# Recognition of ComFB by a helical minibinder

The binder covered a largely helical surface of ComFB, a competence protein from Bacillaceae. One target helix offered exposed valine, leucine and tyrosine side chains among polar and charged neighbours, while an adjacent stretch added histidines, an arginine and an aspartate. The 94-residue minibinder met this surface with its third and fourth helices.

Target sequence: MTVFNMMEILAKEILDRHWDHLGMPCSCATCRNDVLALLLNALPPRYVSTEKGQMFVKAAALNEQFRVDLLQELYRAARAVAARPSHPLAGENGA

Starting binder: SKRREFRRLMRELVRLARRRGPDDPEFRRKAREFSRVLDELLRADRSNARFLASQMMDLAEEMDRIAARFPEWRRFVRRLMPRHMGRIMSVLNQ

All structures here were modelled, and every statement about binding is a prediction drawn from those models rather than a measurement. At each step a script mutated the running best, and the variant replaced it only if predicted to bind better.

## The polar rim and the contact with target Val68

The first step was L92S, in helix 4, where binder Leu92 made a backbone hydrogen bond to target Gln72. The variant was predicted to bind more weakly than the starting design. Ser92 also hydrogen-bonded to that glutamine, so the contacts did not readily explain the loss. Serine's smaller bulk and lower preference for helices may have mattered.

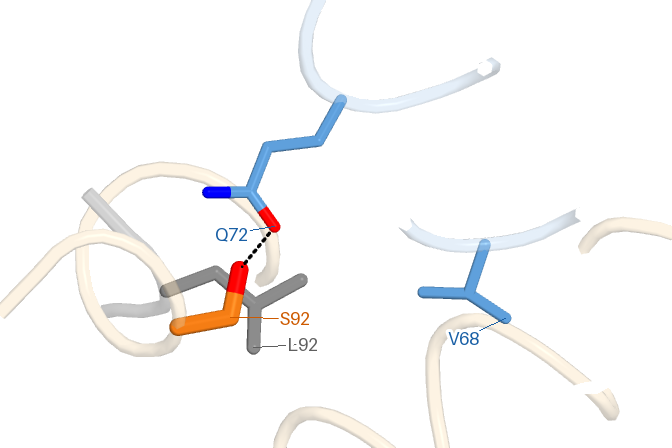
L92S beside target Val68 and Gln72, with the old side chain in gray, the new one in orange and target residues in blue. Here and below, any dashes link polar atoms that lie close in one sampled model; the discussion ignores those that don't recur across predictions.

A53N/D64N altered helix 3, where binder Ala53 rested on target Val68 and binder Asp64 hydrogen-bonded to target His21. This pair was predicted to bind far worse, and the binder could not be placed reliably on the target. A larger, polar residue may have fitted poorly against the valine, although neither mutation was tested alone.

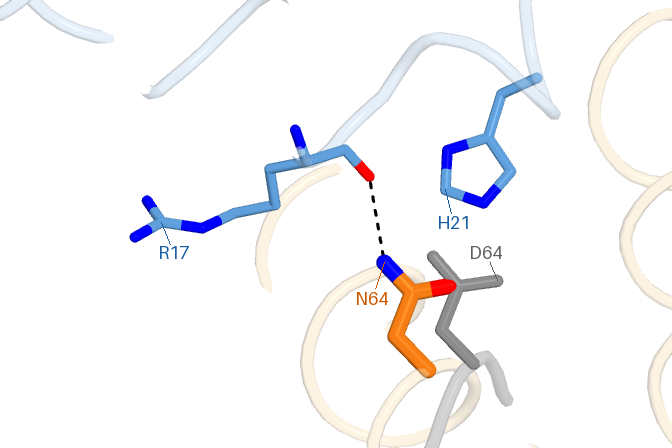
D64N with target Arg17 and His21.

R74G/R78V replaced two binder arginines in helix 4, both salt-bridged to target Asp20, with Arg78 also lying against it. The prediction was for weaker binding. Gly74 had no lasting contact, Val78 only grazed the aspartate, and binder Pro82 lost touch with target Leu22. Removing positive charge beside an acidic residue was a likely cost, and glycine may also have loosened the helix.

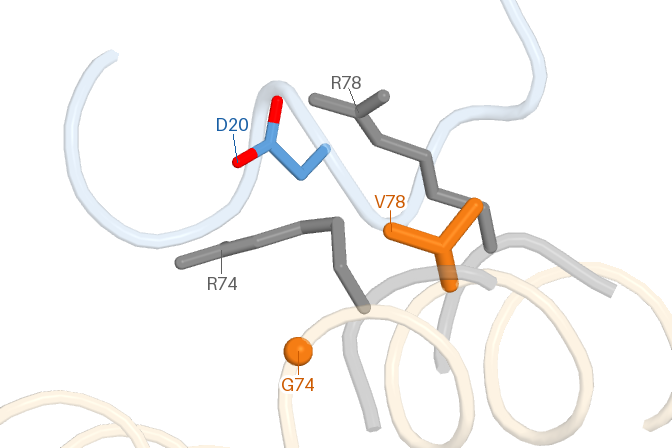
R74G and R78V near target Asp20.

E61N/D64T removed two acidic side chains from helix 3. Binder Glu61 had lain against target Arg17 in a salt bridge, and binder Asp64 had bonded to target His21. The variant was predicted to bind worse. Asn61 still touched the arginine, without the charge pairing, and Thr64 merely brushed both target residues. The neutral replacements probably complemented this edge less well.

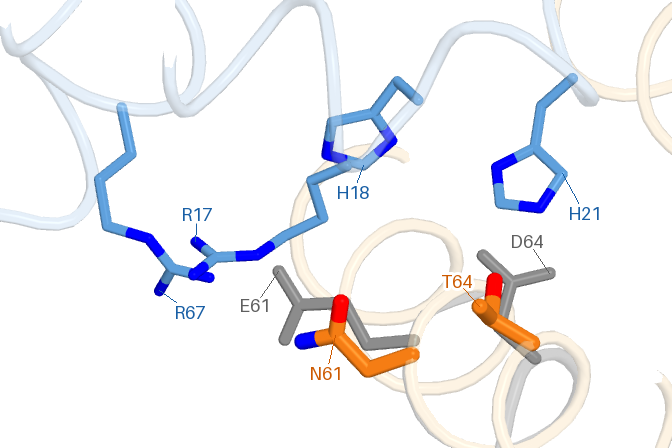
E61N and D64T with target Arg17, His18, His21 and Arg67.

## The surface around target Leu71 and Tyr75

M57I/N93L involved both helices. Binder Met57 sat against target His18, Arg67 and Leu71, while binder Asn93 hydrogen-bonded to target Gln72 and Arg76. The variant was predicted to bind more tightly and became the running best.

Ile57 covered target Arg67, Val68 and Leu71, and Leu93 lay across target Gln72, Tyr75, Arg76 and Arg79. Elsewhere, binder Asp64 exchanged its bond to target His21 for a salt bridge with target Arg17, and binder Ser90 gained a hydrogen bond to target Arg79. Binder Arg74 lost its bridge to target Asp20, and binder Pro82 left target Leu22. Better nonpolar packing was a plausible cause, since even glutamine and arginine offer hydrocarbon stems, but the gain could not be assigned to either mutation.

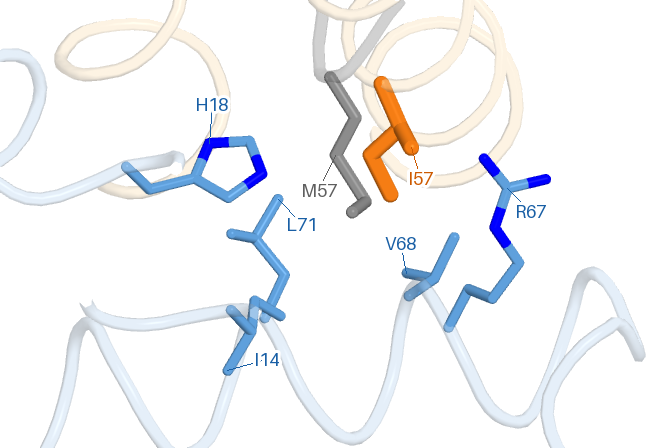
M57I among target Ile14, His18, Arg67, Val68 and Leu71.

Next came M85F, at a binder methionine in helix 4 that touched target Leu71 and Tyr75. This design was predicted to bind better, and the mutation was carried forward. Phe85 contacted target His18, His21 and Leu71. Its rigid, nonpolar ring probably filled the space between the histidines and the leucine more snugly than the flexible methionine had.

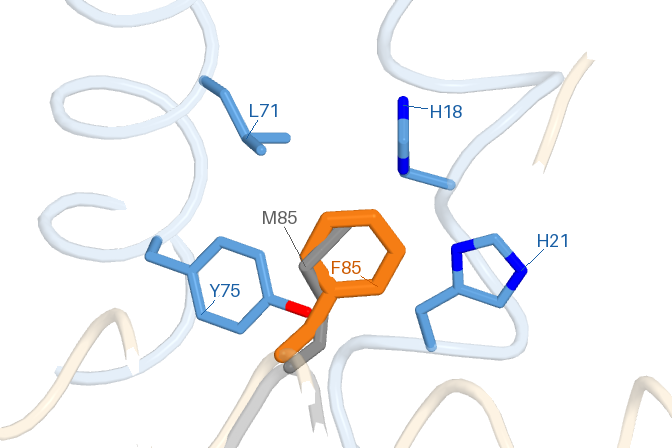
M85F with target His18, His21, Leu71 and Tyr75.

E61D/F85W enlarged that ring and shortened binder Glu61, which by then leaned on target Arg17 and formed a salt bridge with target Arg67. Binding was predicted to be far weaker. Yet Trp85 kept the phenylalanine's partners and Asp61 paired with both arginines, although binder Arg50 lost a hydrogen bond to target Gln65. These contacts did not account for so large a drop. Crowding by tryptophan and aspartate's poor fit to helices were both possible causes.

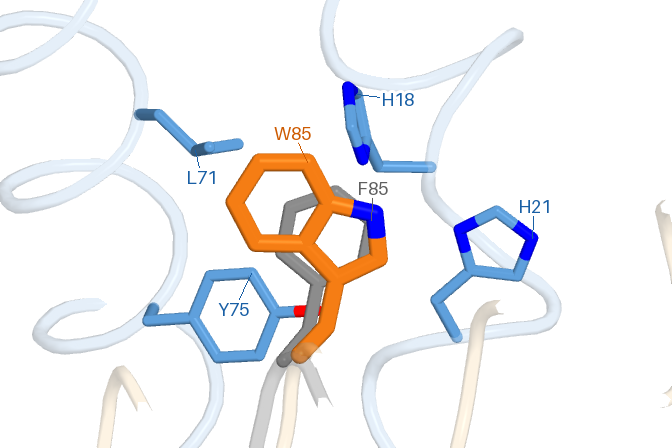
F85W with target His18, His21, Leu71 and Tyr75.

A53R put a long, charged side chain where the methyl group of binder Ala53 met target Val68. The variant was predicted to bind far worse, and no dependable arrangement of the complex emerged. The helices probably approached too closely here to admit an arginine.

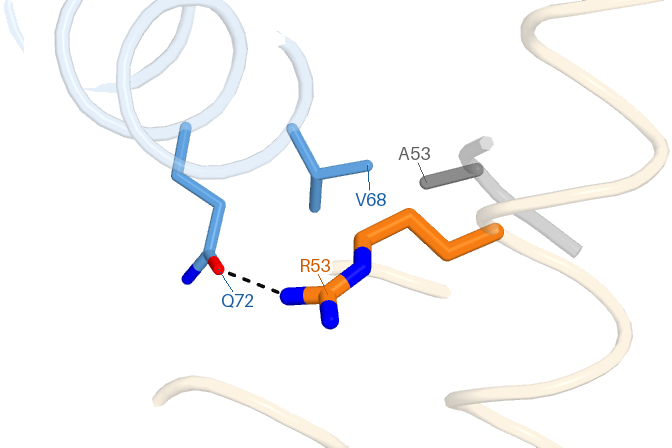
A53R beside target Val68 and Gln72.

F85Y added a hydroxyl to binder Phe85, the ring set against target His18, His21 and Leu71. It was predicted to bind much more weakly. Tyr85 retained those neighbours and hydrogen-bonded to target His18. Some contacts formed elsewhere, including a salt bridge from binder Glu61 to target Arg17, but binder Asp64, Ser90 and Leu93 lost their respective links to target Arg17, Arg79 and Arg76. Accommodating the hydroxyl may have shifted the binder, and a new hydrogen bond need not repay the cost of taking a polar group out of water.

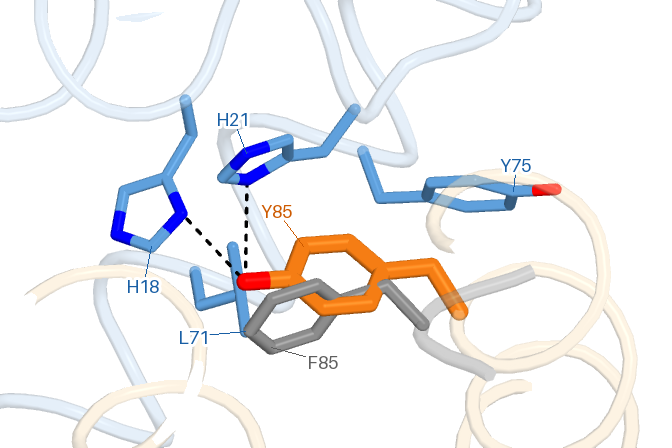
F85Y with target His18, His21, Leu71 and Tyr75.

## Along the target helix from Glu64 to Tyr75

S54A removed the hydroxyl from binder Ser54, which rested against target Glu64. The variant was predicted to bind about as well as the running best and was not retained. Ala54 kept the contact, suggesting that the hydroxyl contributed little at this stage.

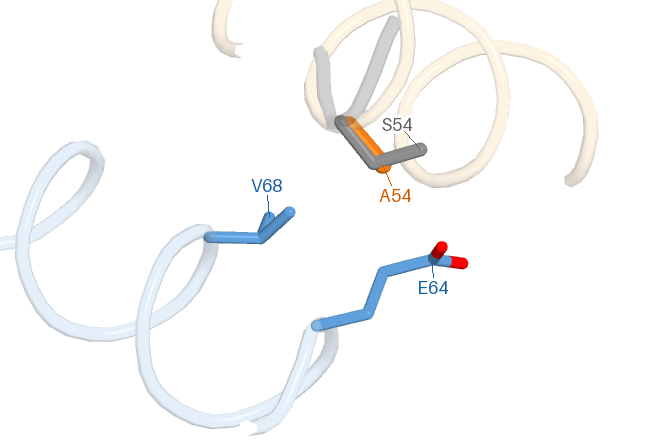
S54A near target Glu64 and Val68.

R50H changed binder Arg50 in helix 3. On the target, this arginine hydrogen-bonded to Gln72 and to the backbone and side chain of Gln65, lay over Val68 and formed a salt bridge with Asp69. The histidine variant was predicted to bind worse. His50 kept only a hydrogen bond to target Gln65 and the valine contact. Being shorter and mostly uncharged, it apparently could not sustain the wider network.

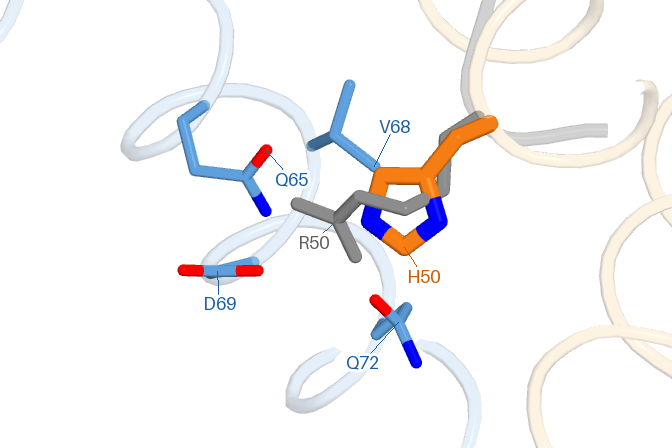
R50H with target Gln65, Val68, Asp69 and Gln72.

A53Y/F85L enlarged binder Ala53, opposite target Val68, and removed the binder ring that met target His18, His21 and Leu71. Far weaker binding was predicted, with a placement too uncertain for contacts to be read. A clash at position 53 would agree with the other replacements there, but the effect of Leu85 remained unresolved.

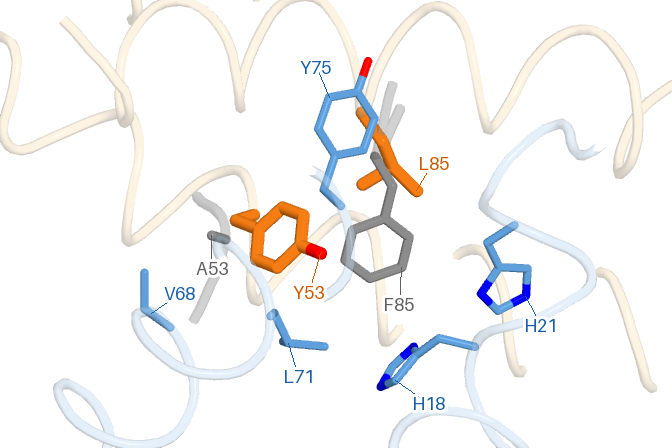
A53Y and F85L with target His18, His21, Val68, Leu71 and Tyr75.

I57K/L92G replaced binder Ile57, seated on target Arg67, Val68 and Leu71, and binder Leu92, which held target Gln72 through packing and a backbone hydrogen bond. The result was predicted to bind far more weakly. Lys57 still touched target Leu71 and paired with target Glu64, but brought its positive charge close to target Arg67. Gly92 made no persistent contact. Binder Asp58 lost its salt bridge to that arginine, and binder Arg50 and Ala53 came off target Val68, while new contacts formed at the target histidines. Charge repulsion, lost packing and a more flexible helix could all have contributed.

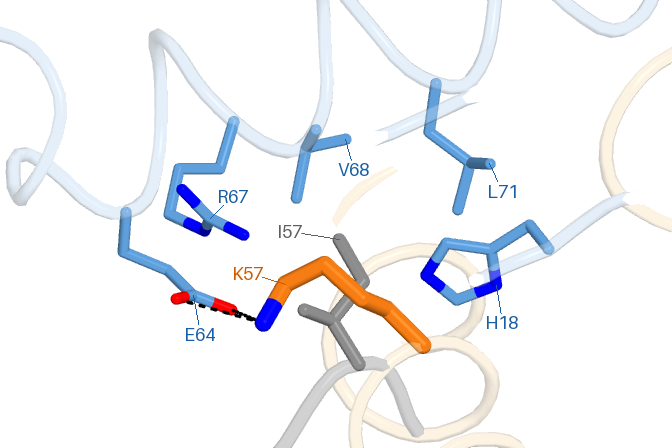
I57K among target His18, Glu64, Arg67, Val68 and Leu71.

M89R introduced a charge at binder Met89, which lay on target Leu71 and Tyr75. This variant was predicted to bind much worse, and the modelling gave no trustworthy complex. Arginine was probably costly to bury on that nonpolar patch, and nearby target Arg79 may have repelled it.

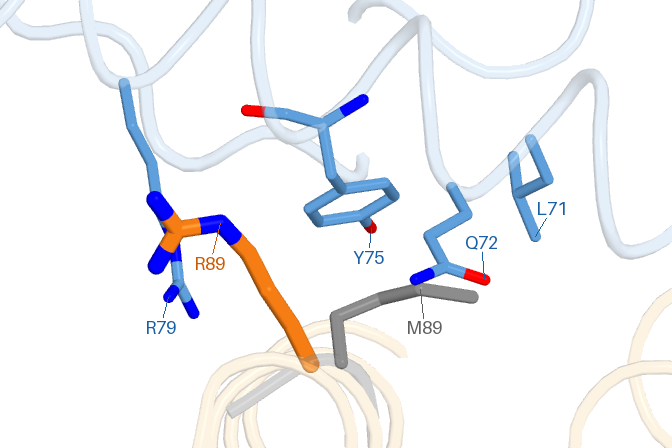
M89R, laid onto the earlier design's pose, with target Leu71, Gln72, Tyr75 and Arg79.

## The edges at target Asp20, His21 and Arg79

P82R replaced binder Pro82, a helix 4 residue touching target His21. The variant was predicted to bind more tightly and took over as the running best. Arg82 kept the histidine contact and hydrogen-bonded to the backbone of target Asp20. Meanwhile binder Arg78 lost its salt bridge to that aspartate, and binder Phe85 its contact with target His21. The gain may have come from the new bond, from relieving the helix of a proline, or from both.

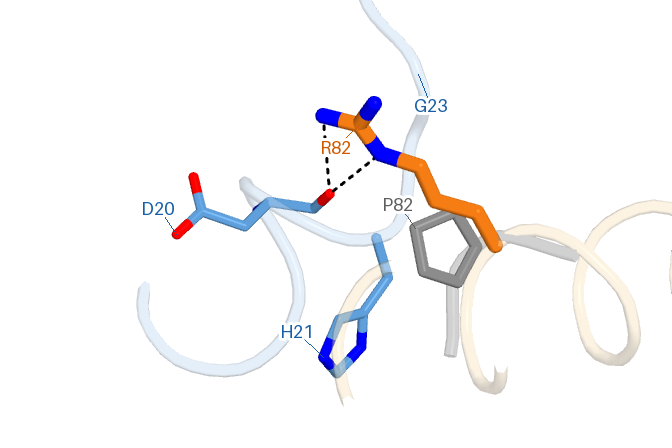
P82R beside target Asp20, His21 and Gly23.

G86D gave a side chain to binder Gly86, whose backbone hydrogen-bonded to target Arg79. Predicted binding was essentially unchanged, so glycine stayed. Asp86 preserved the backbone bond and added a salt bridge to the same arginine. At an interface edge, competition from water may have left that pairing with little net value.

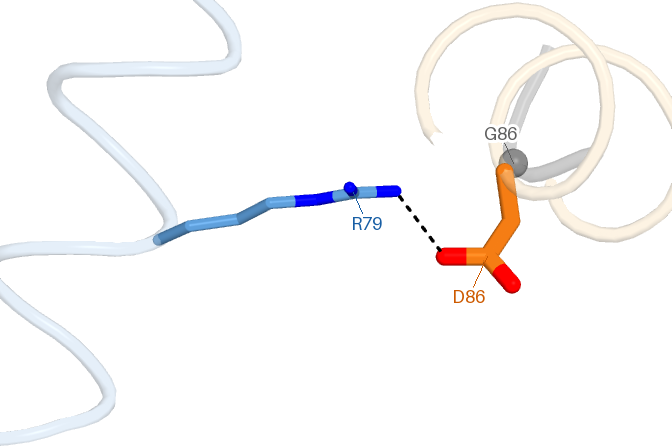
G86D with target Arg79.

A60N/G86Y changed the same glycine along with binder Ala60, which only skimmed target His21 from helix 3. The variant was predicted to bind about equally well and was not carried forward. Asn60 made glancing contact with target Arg17, His18 and His21, Tyr86 found no stable partner, and binder Arg78 settled against target Asp20. Both mutated positions seemed peripheral enough to accept larger residues without benefit, although offsetting effects could not be excluded.

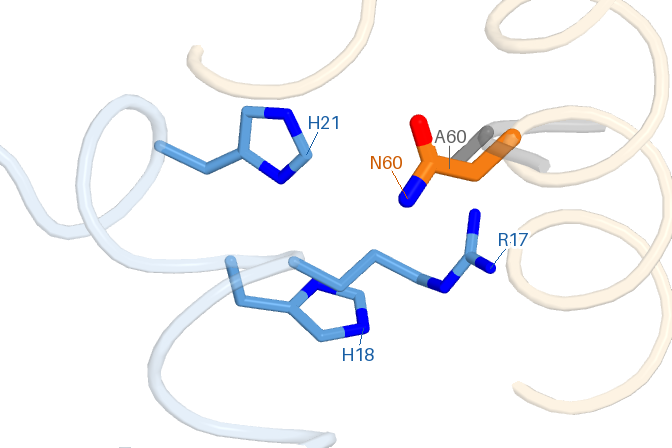
A60N near target Arg17, His18 and His21.

## The interface as a whole

The overall best design carried M57I/P82R/M85F/N93L. It was predicted to bind far more tightly than the starting design, and its interface was modelled with confidence.

Final binder: SKRREFRRLMRELVRLARRRGPDDPEFRRKAREFSRVLDELLRADRSNARFLASQMIDLAEEMDRIAARFPEWRRFVRRLMRRHFGRIMSVLLQ

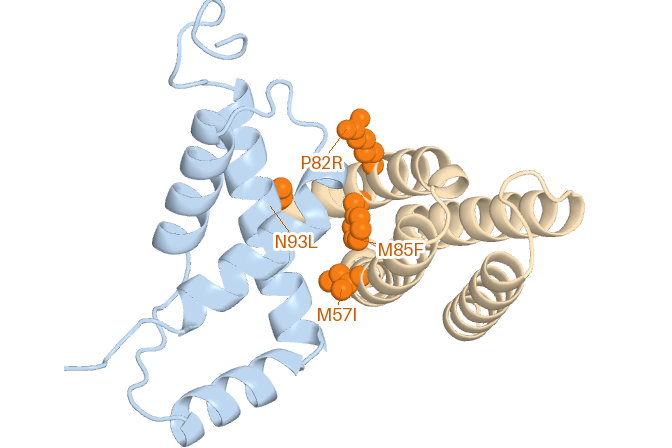
The whole final complex, with the target in pale blue, the binder in pale orange and the side chains that differ from the start as orange spheres.

The predictions favored a nonpolar centre, with binder Ile57, Phe85 and Met89 gathered around target Leu71 and the small binder Ala53 against target Val68. Binder Leu93 extended the packing toward target Tyr75, though it was only tested together with Ile57. At position 85, phenylalanine fared best of the residues tried.

Around that centre, the predictions favored long or charged side chains matched to their partners: binder Arg50 at target Gln65 and Asp69, binder Arg82 at the backbone of target Asp20, and acidic helix 3 residues facing target Arg17 and Arg67. Binder positions 54, 60 and 86 appeared tolerant of the mutations tried.

They disfavored variants with larger residues at binder position 53, positive charge at 57 or 89, tyrosine or tryptophan at 85, very small residues at 92, or a rim stripped of its charges, with the caution that several of these mutations came in pairs. An added hydrogen bond or salt bridge was not in itself enough to improve predicted binding.